# A nanobody against ribosomal protein uS8

The surface this nanobody covers on its target, small ribosomal subunit protein uS8 from the Parcubacteria group, is mostly loops, flanked by helices and mixing charged side chains with exposed backbone. Every structure and effect described here is a prediction, and none comes from a binding measurement.

Target: MTDPIRDMFTRIRNAQAVSKKTVTLPFSKFKWQILKVLKDEHYVEEFIRRGRKNKKFIEVVLGYDEESRPRISSIEPMSKQSRRMYWGVADMRPARSGMGIYVVSTSKGVMSSYVAKKMNVGGEVICEIW

Starting nanobody: QVQLVETGGGLVQAGGSLRLSCVASGGTFKIIPMGWFRQAPGKERDFVAGIRWSGGYTYYQDSVKGRFTISRDNAKNTVYLQMNSLKPEDTAVYYCKARVLLLDKGGSALEVWGRGTLVTVSS

Folding the sequences together gives this model.
Amino acid sequence: MTDPIRDMFTRIRNAQAVSKKTVTLPFSKFKWQILKVLKDEHYVEEFIRRGRKNKKFIEVVLGYDEESRPRISSIEPMSKQSRRMYWGVADMRPARSGMGIYVVSTSKGVMSSYVAKKMNVGGEVICEIW
Amino acid sequence: QVQLVETGGGLVQAGGSLRLSCVASGGTFKIIPMGWFRQAPGKERDFVAGIRWSGGYTYYQDSVKGRFTISRDNAKNTVYLQMNSLKPEDTAVYYCKARVLLLDKGGSALEVWGRGTLVTVSS
């Protein structure tokens, strides 16, 4: 496993496939920043730091609708270790015809592509989620 | 619970105009984005225009840009599609779609489609 962000997306997808209420991830500041965007856009219900100072985890609370369908239909990595994907402000565009988002890592923080365009900043496109 | 109802479709001659409306109702919810899709006979359902409720950011399919305008009325949970300079290739069933956060259901989210409204543009 050479890409911890791709690992996080895989763990979330696998947890949703079996309707788990939570999924546990090794902690990192970057994962935390991505999860804040996912919570703000209502793809996850909550995320909580757990564990001790020398072994920290993130517990992600997943969301489902009344028919037990998951809130996340797709998470696709956009930027890879072998090929980073960067967008300037002019490149920011709607994900999945406006029903999804791109998560972008910018100099002003990790945010959705809509927030990045509003703040007039570009960055690395981490994933498309819908 | 949450339902989208389109109105405003009909028959119009080429070069004419129509205004579509889509009202979201049923329960307590927050709209995240809302938009319009269309399906011509024998074709797949295609994106037309959309609006993000927060910030009002709009976006359009290239073929309708400059001719169609999407707008909203926050108080009425309504999105509009003003369609000008209509062409026969705009003939389709127009569907409204939204992603909503259900505030009375612990913050669950879902995507909802309307039933559609037929627009026919005659030459």

Numbering is sequential along each chain, with no antibody scheme applied. Initially, CDR1 meets target H42 and M99, CDR2 spans from target E41 to Y114, and CDR3 reaches the target loops holding E66, R71 and R96. Each candidate mutates the nanobody and is compared with the parent sequence, the best design so far.

## 1. Position 57 in CDR2

Q: What does Y57→S do?

A: The candidate ranks far lower. The tyrosine lies against target helix residues Y114 and K117, whereas the serine variant cannot be placed reliably. A small polar side chain probably offers this patch too little nonpolar surface.

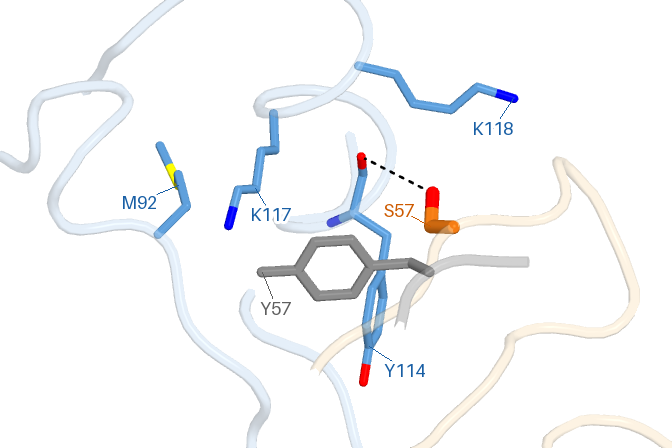
Y57→S near target Y114, K117 and K118, with the old side chain gray, the new one orange and target residues blue. Dashes in these pictures mark polar contacts in a single prediction; the text goes by what most predictions agree on, which may be fewer bonds.

## 2. Position 32 in CDR1

Q: How does I32→T fare?

A: Computed binding goes down. Both side chains touch target H42, and nanobody K30 and A109 gain contacts with target H42 and R71. These changes do not explain the drop, though the more polar threonine may cover the histidine less well.

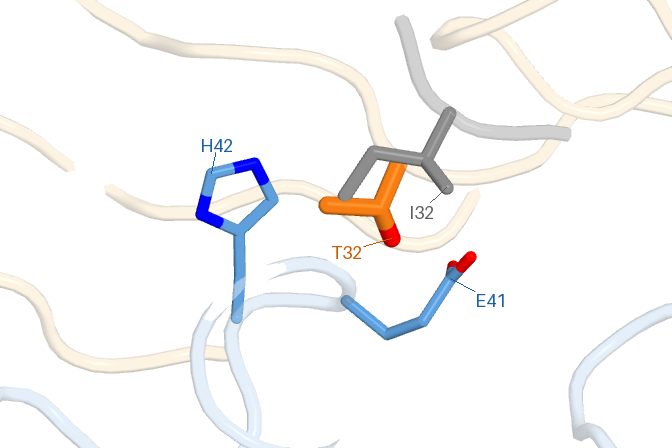
I32→T beside target E41 and H42.

## 3. Position 106 in CDR3

Q: What follows from G106→R?

A: It is predicted to strengthen binding and joins the parent sequence. Glycine only grazes target E45 and R71. Arginine reaches E45, on a strand, and forms a salt bridge, while nanobody G107 gains a backbone hydrogen bond with target Y64. The charge pairing plausibly helps.

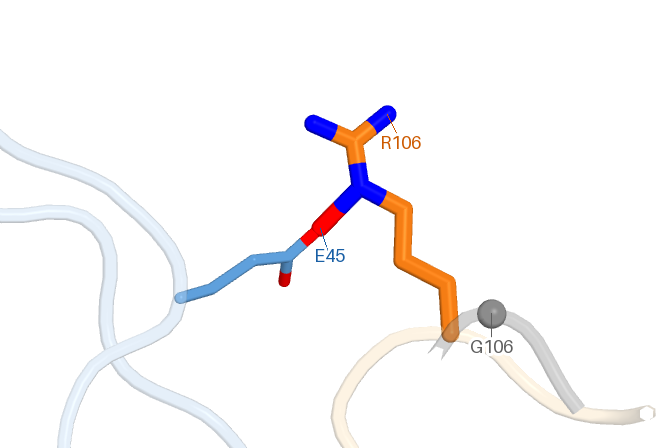
G106→R with target E45.

## 4. Position 108 in CDR3

Q: Where does S108→Q rank?

A: Far below the parent sequence. Serine hydrogen-bonds to the backbone of target Y64 and rests against D65. With glutamine, no dependable binding arrangement emerges, perhaps because the longer side chain crowds this loop.

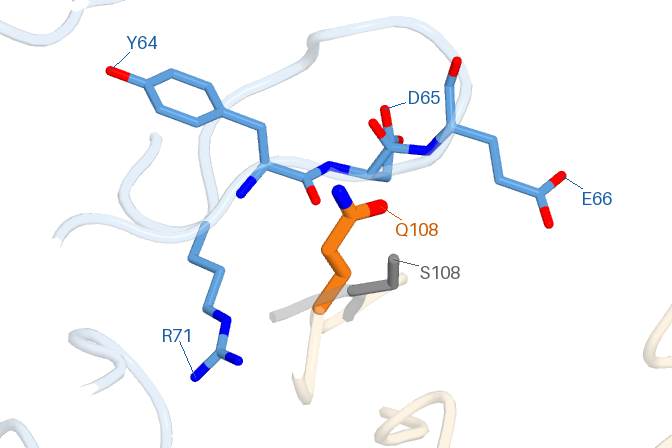
S108→Q laid onto the earlier design's pose, near target Y64, D65, E66 and R71.

## 5. Position 99 in CDR3

Q: What is the effect of R99→K?

A: Computed binding falls sharply. Arginine hydrogen-bonds to the backbone of target E41 and H42 and leans on Y43; the lysine variant's placement is uncertain. Lysine keeps the charge but probably cannot reproduce the bonding geometry of arginine's flat guanidinium group.

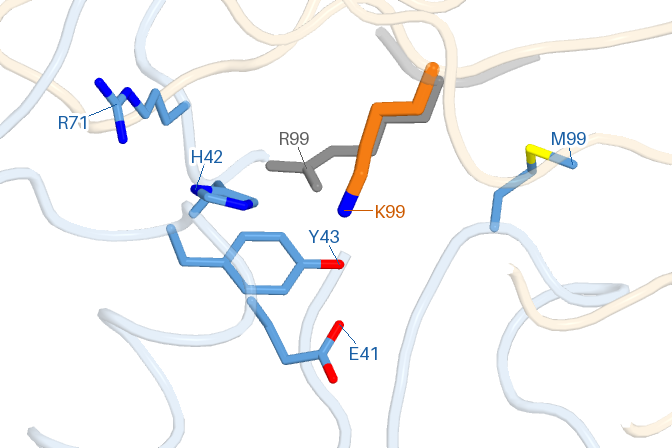
R99→K laid onto the earlier design's pose, near target E41, H42 and Y43.

## 6. Position 106 in CDR3

Q: How does R106→P compare?

A: It ranks much worse, with no trustworthy model of the complex. Proline cannot make arginine's salt bridge to target E45. The original glycine lacks that bridge too, so proline's backbone constraint may be an additional cost.

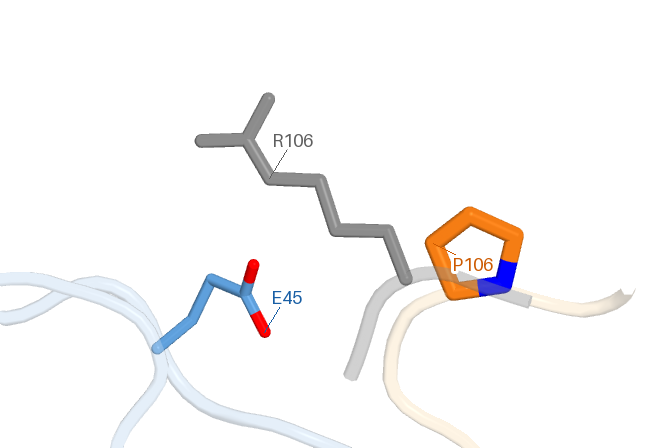
R106→P with target E45.

## 7. Position 101 in CDR3

Q: What happens with L101→W?

A: The candidate scores far below the parent sequence. Leucine sits against target H42, but the tryptophan variant finds no convincing position on the target. Its broad double ring may be the wrong shape for this space.

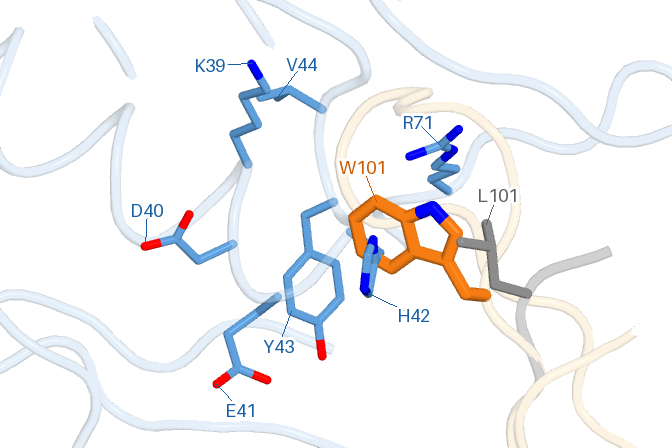
L101→W laid onto the earlier design's pose, near target E41, H42, Y43 and R71.

## 8. Position 55 in CDR2

Q: What does G55→I change?

A: Computed binding goes up, and the mutation is kept. Glycine scarcely reaches target K118. Isoleucine nestles against target Y114 and V115, and its backbone hydrogen-bonds to K118, so covering the helix's nonpolar surface likely helps. Elsewhere, nanobody E111 gains contact with target M99, and G107 loses its bond to target Y64.

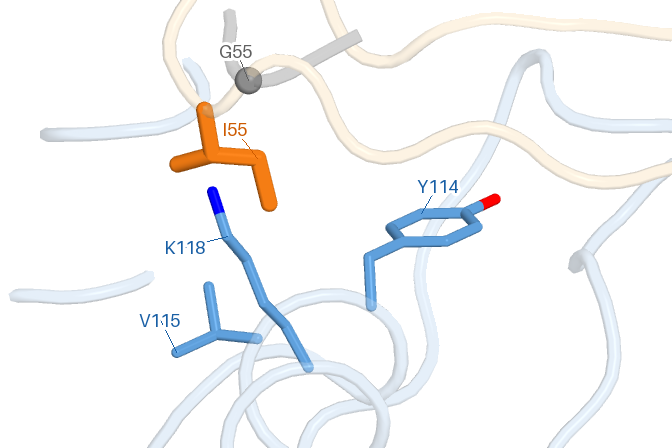
G55→I beside target Y114, V115 and K118.

## 9. Position 111 in CDR3

Q: How does E111→Q turn out?

A: It is predicted to weaken binding greatly. Glutamate forms a salt bridge with target R96 and touches M99; neutral glutamine only brushes target M99 and W130. Nanobody R52 gains a hydrogen bond to the backbone of target G100, and nanobody K97 no longer sits near the like-charged R96. Losing the salt bridge apparently outweighs both.

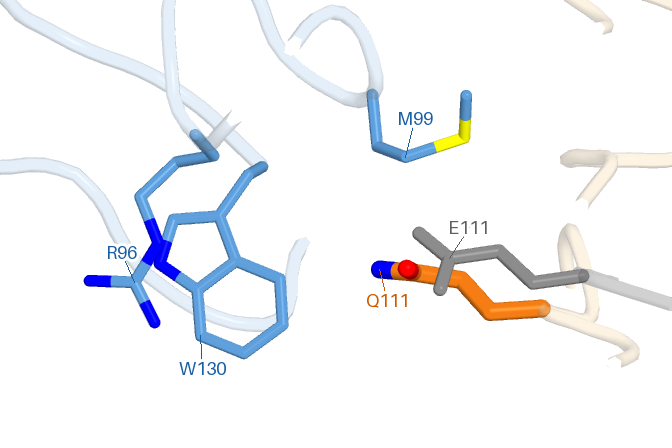
E111→Q with target R96, M99 and W130.

## 10. Position 101 in CDR3

Q: Where does L101→Y rank?

A: Much higher, making it the new parent sequence. Tyrosine preserves leucine's contact with target H42 and adds a hydrogen bond to E45. Nanobody A109 gains contact with target R71, while Y57 loses one with target K118. Unlike tryptophan, a single ring tipped with a hydroxyl seems to fit while reaching the acid.

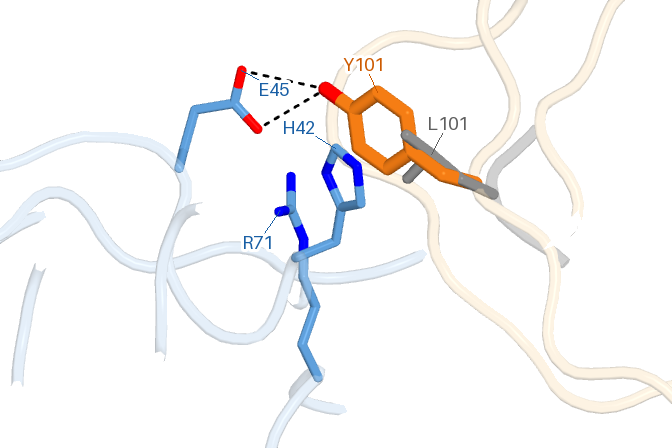
L101→Y with target H42, E45 and R71.

## 11. Position 107 in CDR3

Q: What comes of G107→P?

A: Computed binding is essentially unchanged, and glycine stays. Both residues hydrogen-bond through their backbone to target R71, which may explain the tolerance. The variant loses nanobody K105's salt bridge to target E66 and E111's contact with target M99, with no evident net cost.

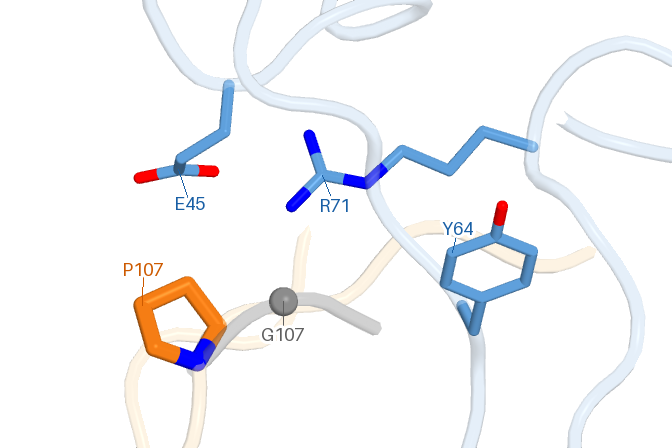
G107→P near target E45, Y64 and R71.

## 12. Position 108 in CDR3

Q: How does S108→V fare?

A: It scores about level with the parent sequence and is not adopted. Serine by now only skims target Y64, D65, E66 and R71, so there is little to lose. Valine rests against D65, and its compactness may let it fit where glutamine does not.

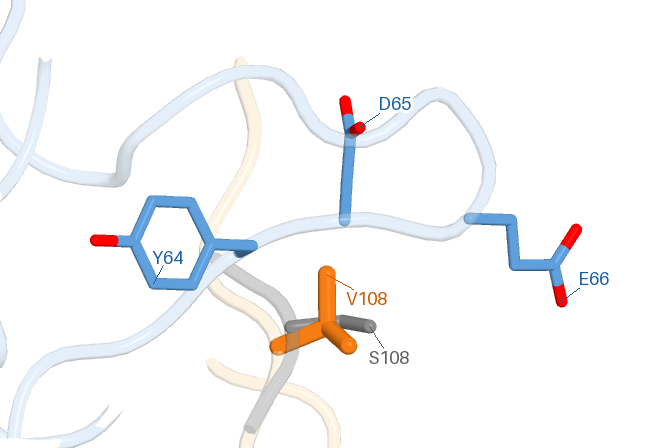
S108→V beside target Y64, D65 and E66.

## 13. Position 99 in CDR3

Q: What does R99→K do in the current parent sequence?

A: It ranks worse. Lysine trades arginine's bonds to the backbone of target E41 and H42 for hydrogen bonds to target Y43 and the backbone of M99. Nanobody Y59 also loses its bond to target G98. Charge alone again appears insufficient.

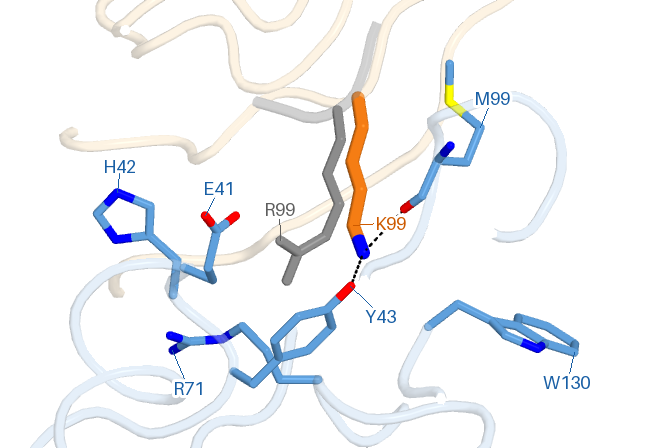
R99→K among target E41, H42, Y43 and M99.

## 14. Position 57 in CDR2

Q: What is the result of Y57→V?

A: The ranking hardly moves, so tyrosine remains. Valine touches target K118 in place of Y114 and K117. Set beside serine, this suggests that nonpolar character matters more than a ring, although I55 is now present and may compensate.

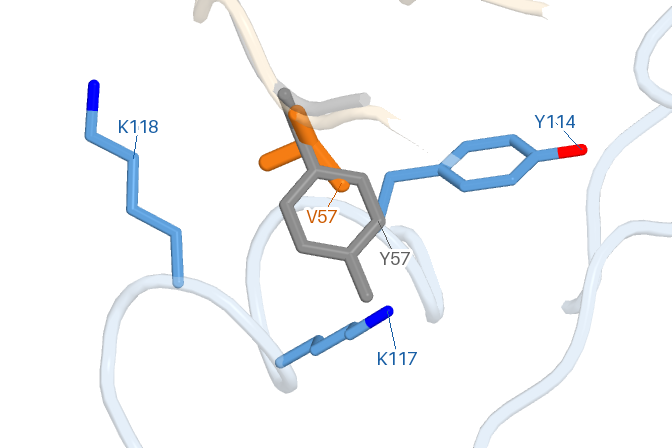
Y57→V near target Y114, K117 and K118.

## 15. Position 59 in CDR2

Q: How does Y59→Q compare?

A: Computed binding drops steeply. Tyrosine lies across target P94 and G98 and hydrogen-bonds to the G98 backbone; glutamine retains only the P94 contact. Target M99 also gains contact with nanobody F37 and loses it with E111. The rigid ring probably both covers this loop and positions the hydroxyl.

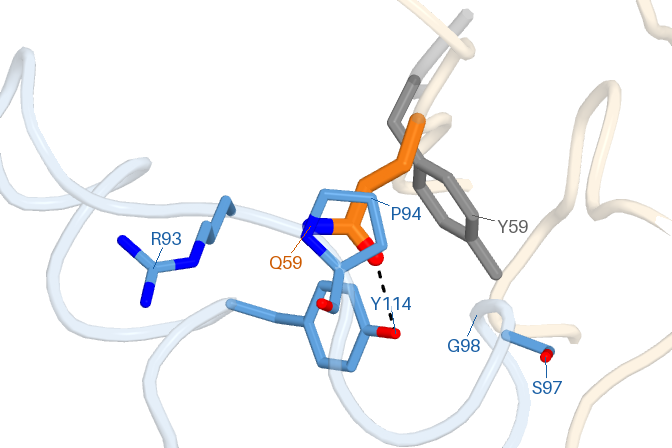
Y59→Q near target P94, S97 and G98.

## What this target wants from a binder

The best design carries G55→I, L101→Y and G106→R. It ranks far higher than the start, and its predicted interface is confident.

Final nanobody: QVQLVETGGGLVQAGGSLRLSCVASGGTFKIIPMGWFRQAPGKERDFVAGIRWSIGYTYYQDSVKGRFTISRDNAKNTVYLQMNSLKPEDTAVYYCKARVYLLDKRGSALEVWGRGTLVTVSS

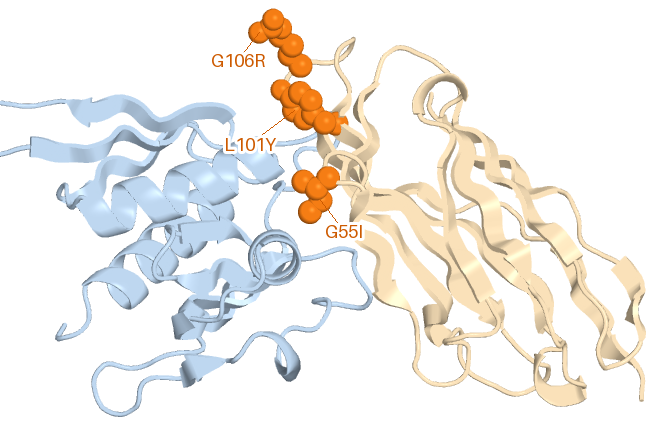
The final complex, with the target pale blue, the nanobody pale orange and side chains differing from the start as orange spheres.

The predictions favor nanobody side chains that meet the target's exposed backbone precisely: R99 at target E41 and H42, and Y59 at target G98. They also favor acidic E111 opposite target R96. Nanobody R52 pairs with target E41, and framework F37 and F47 touch target S97, though none of these is tested by mutation.

Nonpolar cover is favored too, with I55 and tyrosine or valine at 57 against the target's Y114–K118 helix, and I32 against target H42. Near target E45, the preferred nanobody residues are Y101 and R106, although the arginine's salt bridge does not appear in the final model. Positions 107 and 108 tolerate proline and valine, respectively, without gain.

The predictions argue against small polar residues at 32 and 57, lysine at 99, tryptophan at 101, proline at 106, and glutamine at 59, 108 or 111.